The target was the C-terminal domain of the bacterial RNA polymerase alpha chain: MKQSELRDILKLPIANSPLSHELKMVTETLGFHTFSDLLQNRTAYLLNLPGFNQHLIYEYVEFLETNQMGHLIDP

The starting nanobody, numbered sequentially along its chain, was: QLQLVESGGGLVQAGGSMRLSCAASRNIEYYTMGWHRQAPGKQRELVAKILRKSTFEADSVKGRFTISRDNTKNTVYLQMNSLKVEDTAVYYCAAHDLFGDASYWGQGTQVTVSS

Folding the sequences together gives this model.
């Protein structure tokens, strides 16, 4: 995988992504600004934070999978 | 409680192929499923994992091993091609809950690659 592709997605502001308004609001409130910020946390940890739920975790996972980054989830 | 049972291991000659299976006792849709291996005198290492549509294979097996899953059978597979003596190990199936802290491990299946 080219480094430029990884760099693009990892640095993408969550606010500028095509994710749902709910997910964007929750991540902003919690101080997660880029997808790299989210990826440093296990999905189970994120699920326990205020505002996250299984639906939002699944949206997050699906987005990363669509962008060929699903393998980085929960290393 | 999720139970995992590996099968398909055994003796195979170098250059051969083998498919391991991991049958789960319940639906595995929301688990990251994986194969780990432990060779004598070495630490257990991740070989491959699968989360929904996303797969990963370790560099040491990339291009030779392929992980897959059949959610209708609650089963995960590891197709191993071009086997080498250094692939000799006990292979363990693992499941890690996407929505919780739980991890489950099988008892392992021995794979022995002879030259």
């Amino acid at each position: 995988m080219k480094q430029s592709e990884l760099r693009d997605i990892l640095k993408l502001p969550i606010a500028n992504s095509p994710l749902s308004h709910e997910l964007k609001m929750v991540t902003e409130t919690l101080g997660f600004h880029t997808f790299s910020d989210l990826l440093q946390n296990r999905t189970a940890y994120l699920l326990n934070l205020p505002g996250f739920n299984q639906h939002l975790i699944y949206e997050y996972v699906e987005f990363l999978e669509t962008n060929q980054m699903g393998h980085l989830i929960d290393p | 409680q999720l139970q995992l049972v590996e099968s398909g291991g055994g003796l195979v000659q170098a250059g051969g192929s083998m498919r391991l299976s991991c049958a789960a006792s319940r639906n595995i849709e929301y688990y990251t499923m994986g194969w780990h291996r432990q060779a004598p005198g070495k630490q257990r290492e991740l070989v491959a994992k699968i989360l929904r549509k996303s797969t990963f294979e370790a560099d040491s097996v990339k291009g030779r091993f392929t992980i897959s899953r059949d959610n209708t059978k609650n089963t995960v597979y590891l197709q191993m091609n071009s086997l080498k003596v250094e692939d000799t190990a006990v292979y363990y199936c693992a499941a890690h809950d996407l929505f919780g802290d739980a991890s489950y491990w099988g008892q392992g299946t021995q794979v022995t690659v002879s030259s």

All structures and binding effects described here were computed, not measured.

## Trial 1: M33V/L98I

Under M33V/L98I, predicted affinity for the target went down. Leu98, in the binder's CDR3 loop, had rested against the target's Thr43, Tyr58 and Val61, with a backbone hydrogen bond to Thr43, while Met33 in CDR1 had no stable contact. The variant could not be placed reliably on the target. Both new side chains branch close to the backbone and may have fitted less well, but their effects could not be separated. The starting design remained the running best.

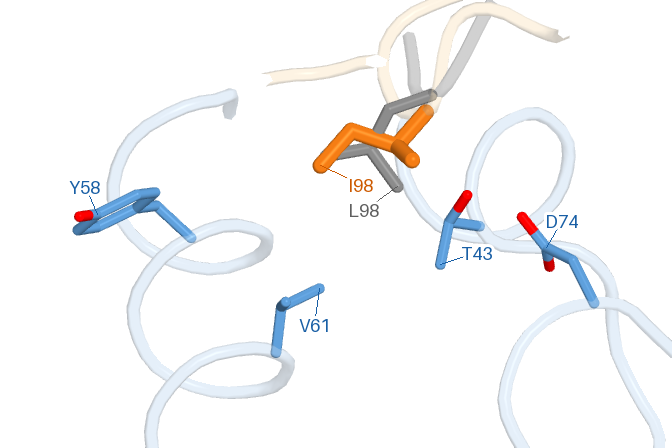
L98I near target Thr43, Tyr58, Val61 and Asp74, with the old side chain in gray, the new one in orange and target residues in blue. Only one of the repeated predictions is pictured each time, with dashes for its possible hydrogen bonds; a bond that most other predictions lack is treated as absent in the text.

## Trial 2: S54G/F99S

Predicted binding with S54G/F99S worsened. The binder's Ser54, in CDR2, had hydrogen-bonded to target Glu65 and touched Gly70, while Phe99 in CDR3 had lain against target Leu47, Gln54 and Ile57. No dependable binding arrangement emerged for the variant, and it was dropped. Removing a hydroxyl and an aromatic ring may have loosened both loops at once.

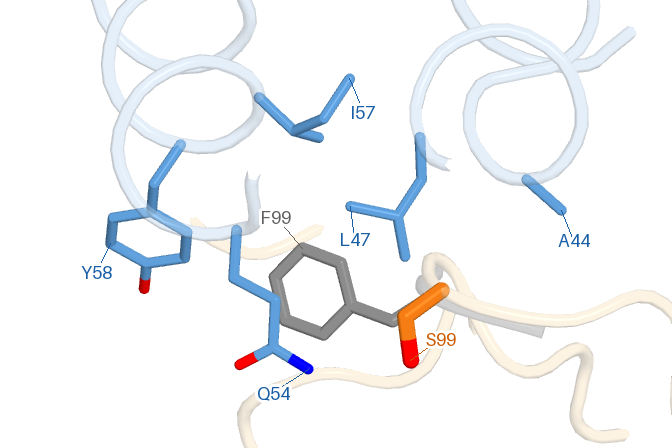
F99S, overlaid on the earlier design's pose, near target Leu47, Gln54, Ile57 and Tyr58.

## Trial 3: K53R/G100T

K53R/G100T probably improved binding, according to the prediction. Lys53 in CDR2 had offered only a backbone hydrogen bond to target Glu65. Arg53 leaned on Glu65, formed a salt bridge with target Glu62 and hydrogen-bonded to Thr66. Arginine's broad, charged tip can reach several oxygen atoms, which plausibly suited this acidic helix. Binder position 100 only grazed target Ala44 before and after, though a contribution from it could not be excluded.

Elsewhere, the binder's Leu98 traded its hydrogen bond to target Thr43 for a backbone-to-backbone bond with Ala44. Binder Lys49 lost its bonds to the backbone of target Ile73 and Asp74, and binder Asp101 came near the like-charged Asp74. Both replacements entered the running best.

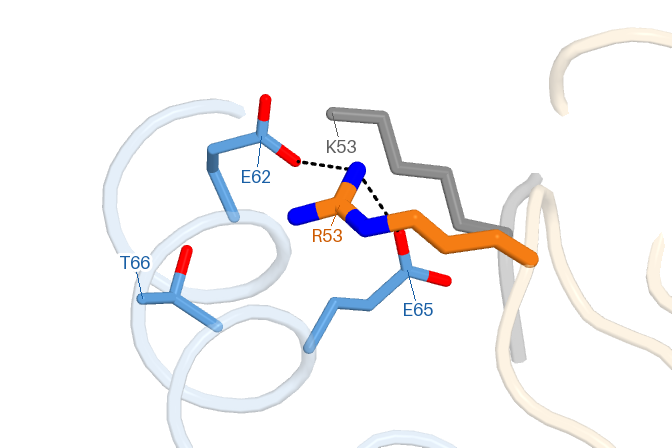
K53R beside target Glu62, Glu65 and Thr66.

## Trial 4: L51M/F56S

Under L51M/F56S, modelled affinity held steady. In CDR2, Met51 kept leucine's contact with target Ile73 and also reached Glu65, while the small Ser56 gave up most of phenylalanine's contact with target His71. Binder Leu98 regained its backbone hydrogen bond to target Thr43. The gains and losses may have cancelled, and neither replacement was kept.

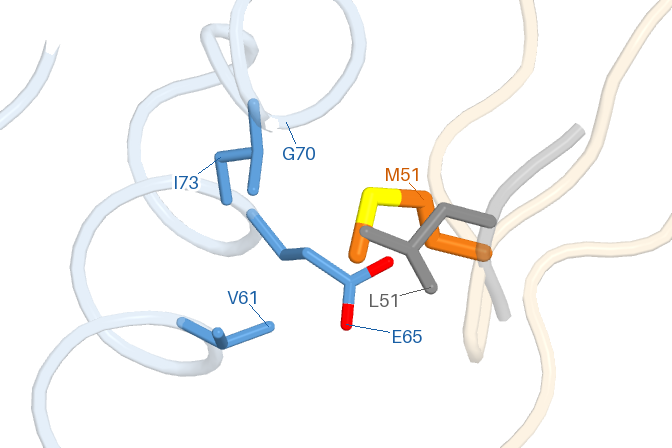
L51M among target Val61, Glu65, Gly70 and Ile73.

## Trial 5: T55Y/F99E

Computed binding with T55Y/F99E held. The binder's Glu99 lost phenylalanine's contact with target Ile57 but still lay against Leu47, Gln54 and Tyr58, adding hydrogen bonds to Gln54 and Tyr58. Those polar partners may have compensated for the missing ring. Binder position 55 only brushed target His71 with either side chain. The running best stayed unchanged.

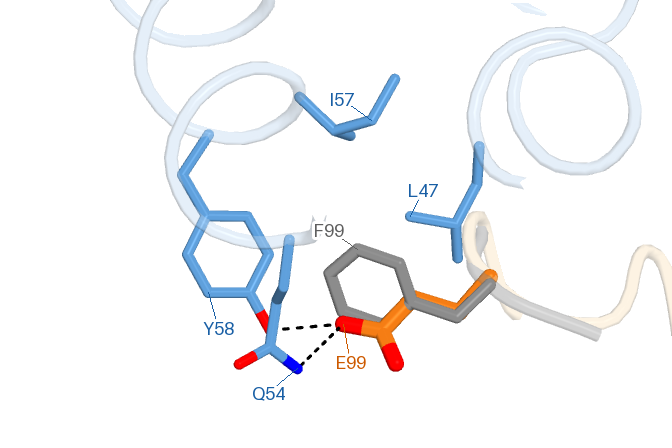
F99E with target Leu47, Gln54, Ile57 and Tyr58.

## Trial 6: Y30F/L51I

Y30F/L51I probably made no difference to binding in the model. Phe30 in CDR1 met target Tyr58 as tyrosine had, and binder Ile51 kept the contact with target Ile73 while adding Gly70. Binder Leu98 again recovered its backbone bond to target Thr43. These conservative replacements largely preserved the nonpolar contacts, and were not carried forward.

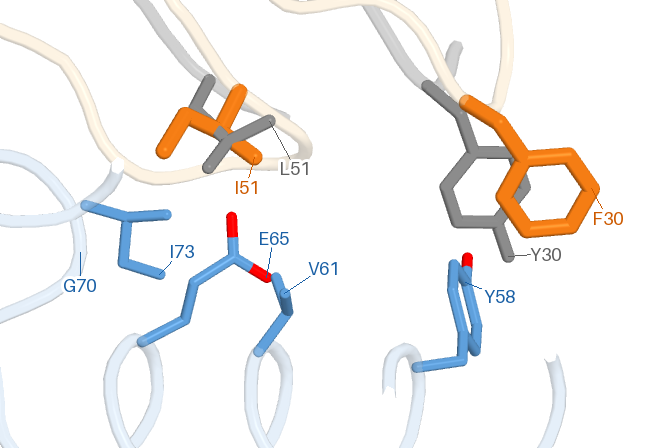
Y30F and L51I with target Tyr58, Val61, Glu65, Gly70 and Ile73.

## Trial 7: F56L/L98F

Under F56L/L98F, expected affinity fell. The binder's Leu56 scarcely reached target His71, and the bulkier Phe98 gained contact with target Ile57 while its neighbor Phe99 lost target Tyr58. Yet there were other gains, including hydrogen bonds from binder Phe98 to target Thr43 and from binder Arg52 to target Tyr58 and Glu65. The contacts did not clearly explain the decline, and the pair was discarded.

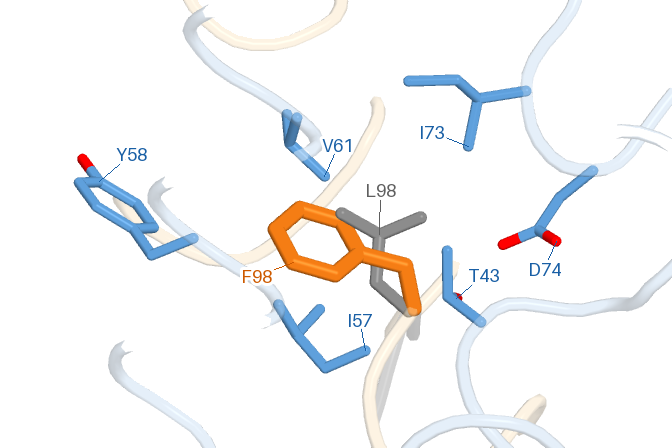
L98F near target Thr43, Ile57, Tyr58 and Val61.

## Trial 8: R52Q/R53Q

Predicted binding with R52Q/R53Q worsened sharply. Both CDR2 arginines had formed salt bridges with target Glu62 and rested against Glu65, and Arg53 had also hydrogen-bonded to target Thr66. The variant had no convincing placement and was rejected. Glutamine can hydrogen-bond but is neutral, so the loss of positive charge opposite the glutamates was a likely cause.

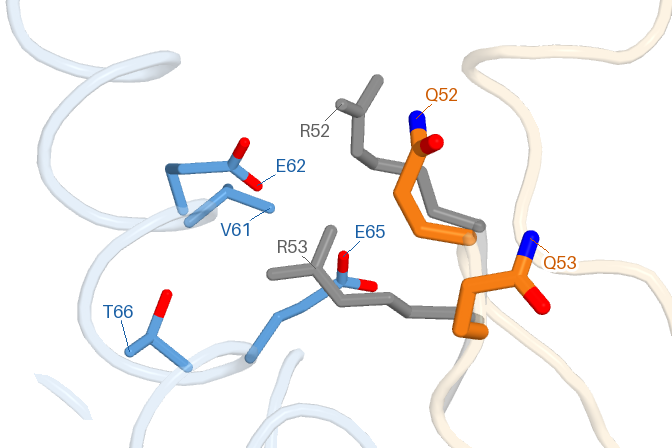
R52Q and R53Q, overlaid on the earlier design's pose, near target Glu62, Glu65 and Thr66.

## Trial 9: R53K/F99L

R53K/F99L probably left binding unchanged, by the prediction. The binder's Lys53 gave up the links to target Glu62 and Thr66 and made only a backbone hydrogen bond to Glu65. Binder Leu99 retained target Leu47, Gln54 and Tyr58 but missed Ile57. The contacts did not reveal why these losses cost so little. The running best kept Arg53 and Phe99.

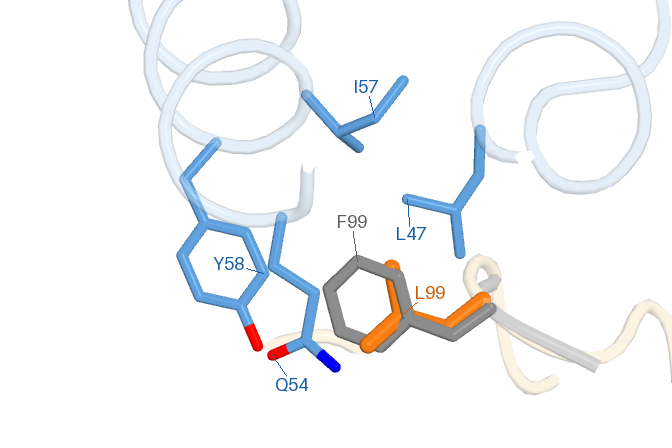
F99L beside target Leu47, Gln54, Ile57 and Tyr58.

## Trial 10: M33I/F56Y

Under M33I/F56Y, predicted affinity went up by a large margin. Neither methionine nor isoleucine at binder position 33 had a lasting target contact, and binder Tyr56 only skimmed target His71, where phenylalanine had packed. Direct contacts therefore did not explain the gain. Better support for the binding loops was one possibility, but neither replacement could be credited alone. Both joined K53R/G100T in the running best.

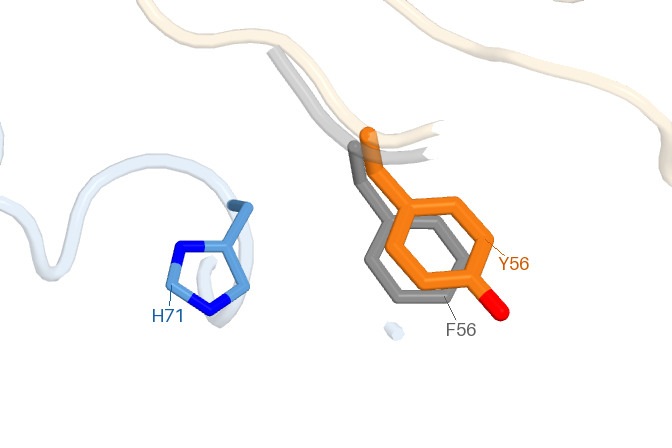
F56Y next to target His71.

## Trial 11: Y30F/F99L

Modelled binding with Y30F/F99L became much worse. In the running best, Tyr30 touched target Tyr58 and Val61, but Phe30 kept only Tyr58. Binder Leu99 held on to target Leu47 and Gln54 while losing Ile57 and Tyr58. Each replacement had been tolerated in an earlier pairing, so thinning the packing along this helix from both loops may have been the problem. Neither was kept.

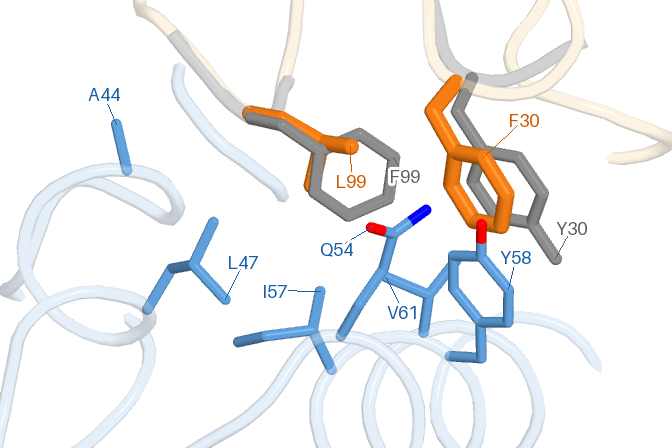
Y30F and F99L with target Leu47, Gln54, Ile57, Tyr58 and Val61.

## Trial 12: R53K/F99L

R53K/F99L, now made alongside Ile33 and Tyr56, was predicted to impair binding severely. The binder's Lys53 lost arginine's salt bridges to target Glu62 and Glu65 and its hydrogen bond to Thr66, while binder Leu99 lost target Ile57. New contacts, from binder Tyr30 to target Glu62 and from binder His96 and Leu98 to target Asp74, apparently did not compensate, and the running best stood. The same pair had been neutral in trial 9, so its cost depended on the surrounding sequence.

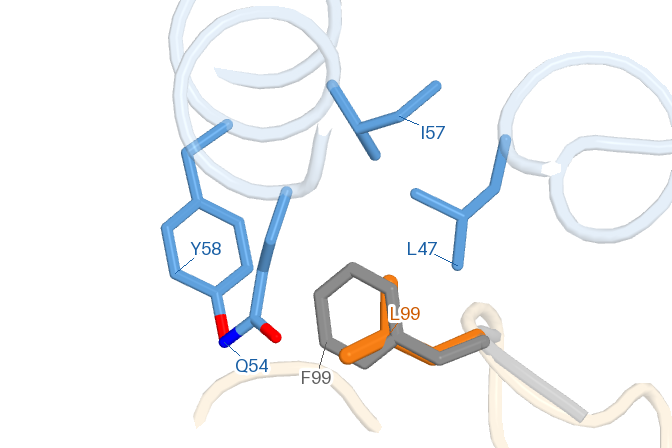
F99L facing target Leu47, Gln54, Ile57 and Tyr58.

## Trial 13: D97E/F99L

Under D97E/F99L, computed affinity stayed about level. Position 97 in CDR3 had no persistent target contact with either acidic side chain. This time binder Leu99 preserved the packing against target Leu47, Gln54, Ile57 and Tyr58, although binder Tyr30 lost target Val61. Leucine seemed an adequate nonpolar substitute here, but the pair was not adopted.

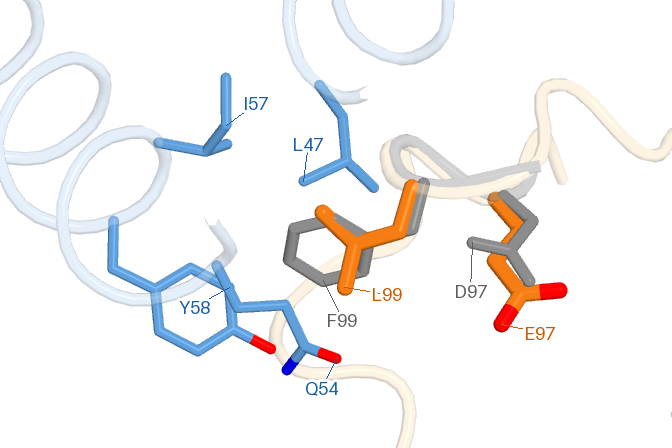
D97E and F99L with target Leu47, Gln54, Ile57 and Tyr58.

## Trial 14: Y31M/R53K

Binding with Y31M/R53K was predicted to worsen. Position 31 in CDR1 made no stable target contact before or after. Binder Lys53 again kept only a backbone hydrogen bond to target Glu65, and the neighboring Ser54 lost its own backbone bond to that residue. The weakened CDR2 network was the more visible explanation, and the variant was set aside.

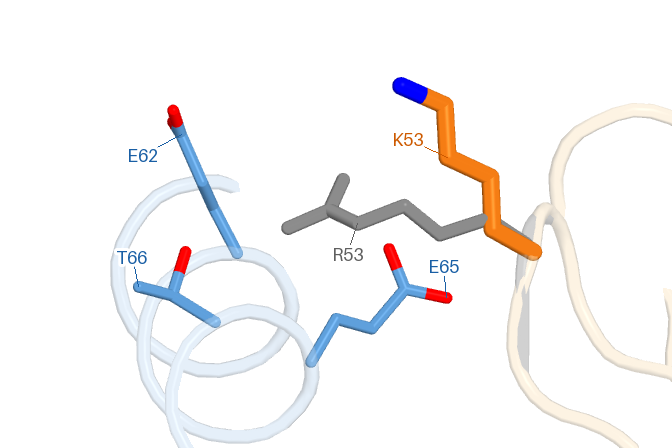
R53K beside target Glu62, Glu65 and Thr66.

## Trial 15: E29D/R53K

E29D/R53K probably impaired binding, as modelled. Shortening the acidic side chain at CDR1 position 29 changed no lasting target contact. Binder Lys53 merely rested against target Glu65, without arginine's salt bridges or hydrogen bonds. This suggested that positive charge alone was not enough in this version of the loop. The running best was retained.

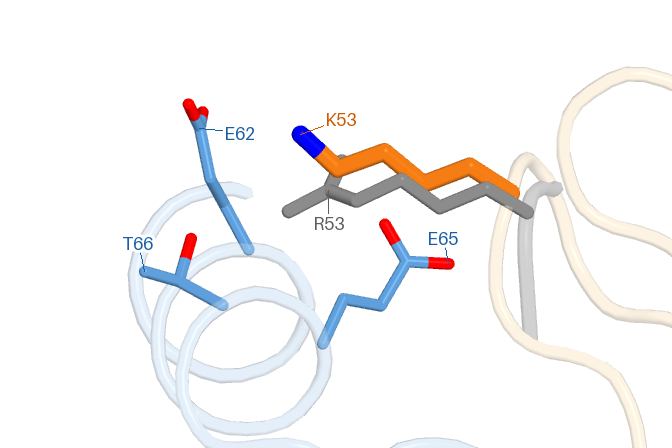
R53K with target Glu62, Glu65 and Thr66.

## Trial 16: Y31M/F99L

Under Y31M/F99L, expected affinity held steady. The binder's Met31, like the tyrosine before it, had no regular target contact, and Leu99 kept target Leu47, Gln54 and Tyr58 while missing Ile57. Neither replacement was carried forward. Their tolerance here pointed to R53K as the likelier source of the losses in trials 12 and 14.

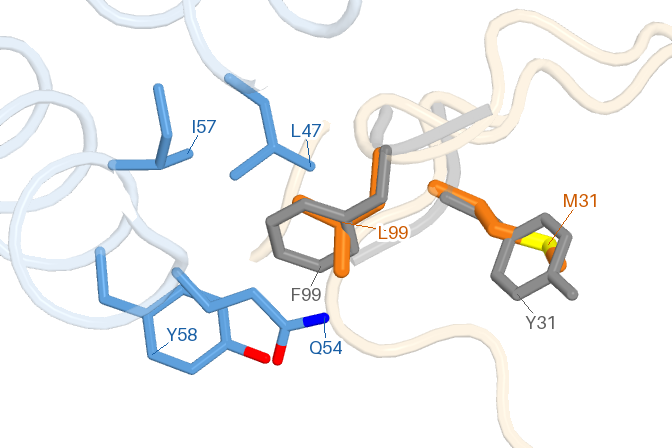
Y31M and F99L with target Leu47, Gln54, Ile57 and Tyr58.

## Trial 17: F99H/D101F

Computed binding with F99H/D101F worsened greatly. Asp101 in CDR3 had lain against target Arg42 and Ala44 and formed a salt bridge with Arg42, which phenylalanine cannot do. Histidine also put a smaller ring in place of binder Phe99. The variant could not be positioned with confidence and was dropped. Since position 99 had accepted both leucine and glutamate, losing Asp101 was the stronger suspect, though it was not tested alone.

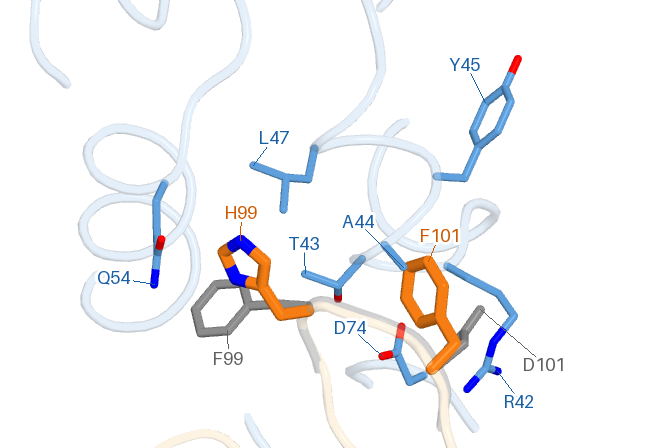
F99H and D101F, overlaid on the earlier design's pose, near target Arg42, Ala44, Leu47, Gln54 and Asp74.

## Trial 18: L98E/D101K

L98E/D101K was predicted to weaken binding drastically, and was not kept. The binder's Leu98 had sat against target Thr43 with a backbone bond to Ala44, and binder Asp101 had paired with target Arg42. No trustworthy complex emerged for the variant. Lysine might have relieved the repulsion from target Asp74, but it would have faced the positive Arg42, while glutamate brought charge to a spot that a nonpolar side chain had filled.

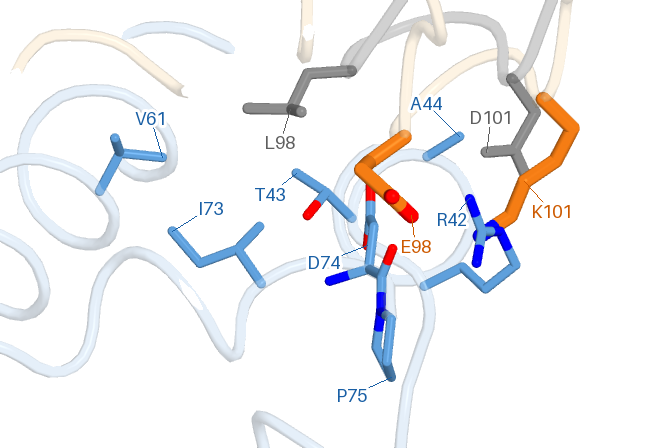
L98E and D101K, overlaid on the earlier design's pose, near target Arg42, Thr43, Ala44 and Asp74.

## What this target wants from a binder

The best design overall came from trial 10, carried M33I/K53R/F56Y/G100T, and was predicted to bind far better than the start, with a confidently modelled interface: QLQLVESGGGLVQAGGSMRLSCAASRNIEYYTIGWHRQAPGKQRELVAKILRRSTYEADSVKGRFTISRDNTKNTVYLQMNSLKVEDTAVYYCAAHDLFTDASYWGQGTQVTVSS

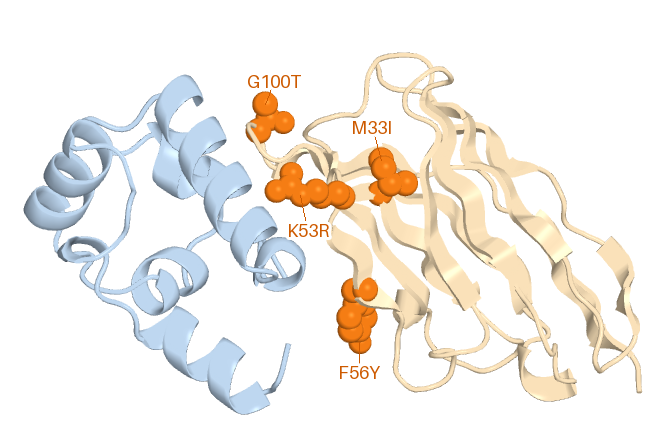
The final complex, with the target in pale blue, the binder in pale orange and side chains that differ from the start as orange spheres.

The predictions favored arginines at binder positions 52 and 53, facing target Glu62 and Glu65, with binder Ser54 adding hydrogen bonds to Glu65. In CDR3, they favored the nonpolar Leu98 against target Thr43 and the acidic Asp101 opposite target Arg42, which also bonded to binder His96. Binder Phe99 covered target Leu47, Gln54, Ile57 and Tyr58, although leucine or glutamate could serve in some pairings.

Around these, binder Tyr30 supplied a ring against target Tyr58 and Val61, binder Lys49 bonded to the backbone of target His71, and position 51 accepted leucine, isoleucine or methionine against target Ile73. The binder's Ile33 and Tyr56 were favored as a pair, for reasons the contacts did not show.

The predictions argued against neutralizing the CDR2 arginines, or returning to Lys53 once Ile33 and Tyr56 were present. They also disfavored Y30F with F99L, shrinking positions 54 and 99 together, and every pair that replaced Leu98 or Asp101. Because replacements always came in pairs, these preferences for individual positions remained inferences.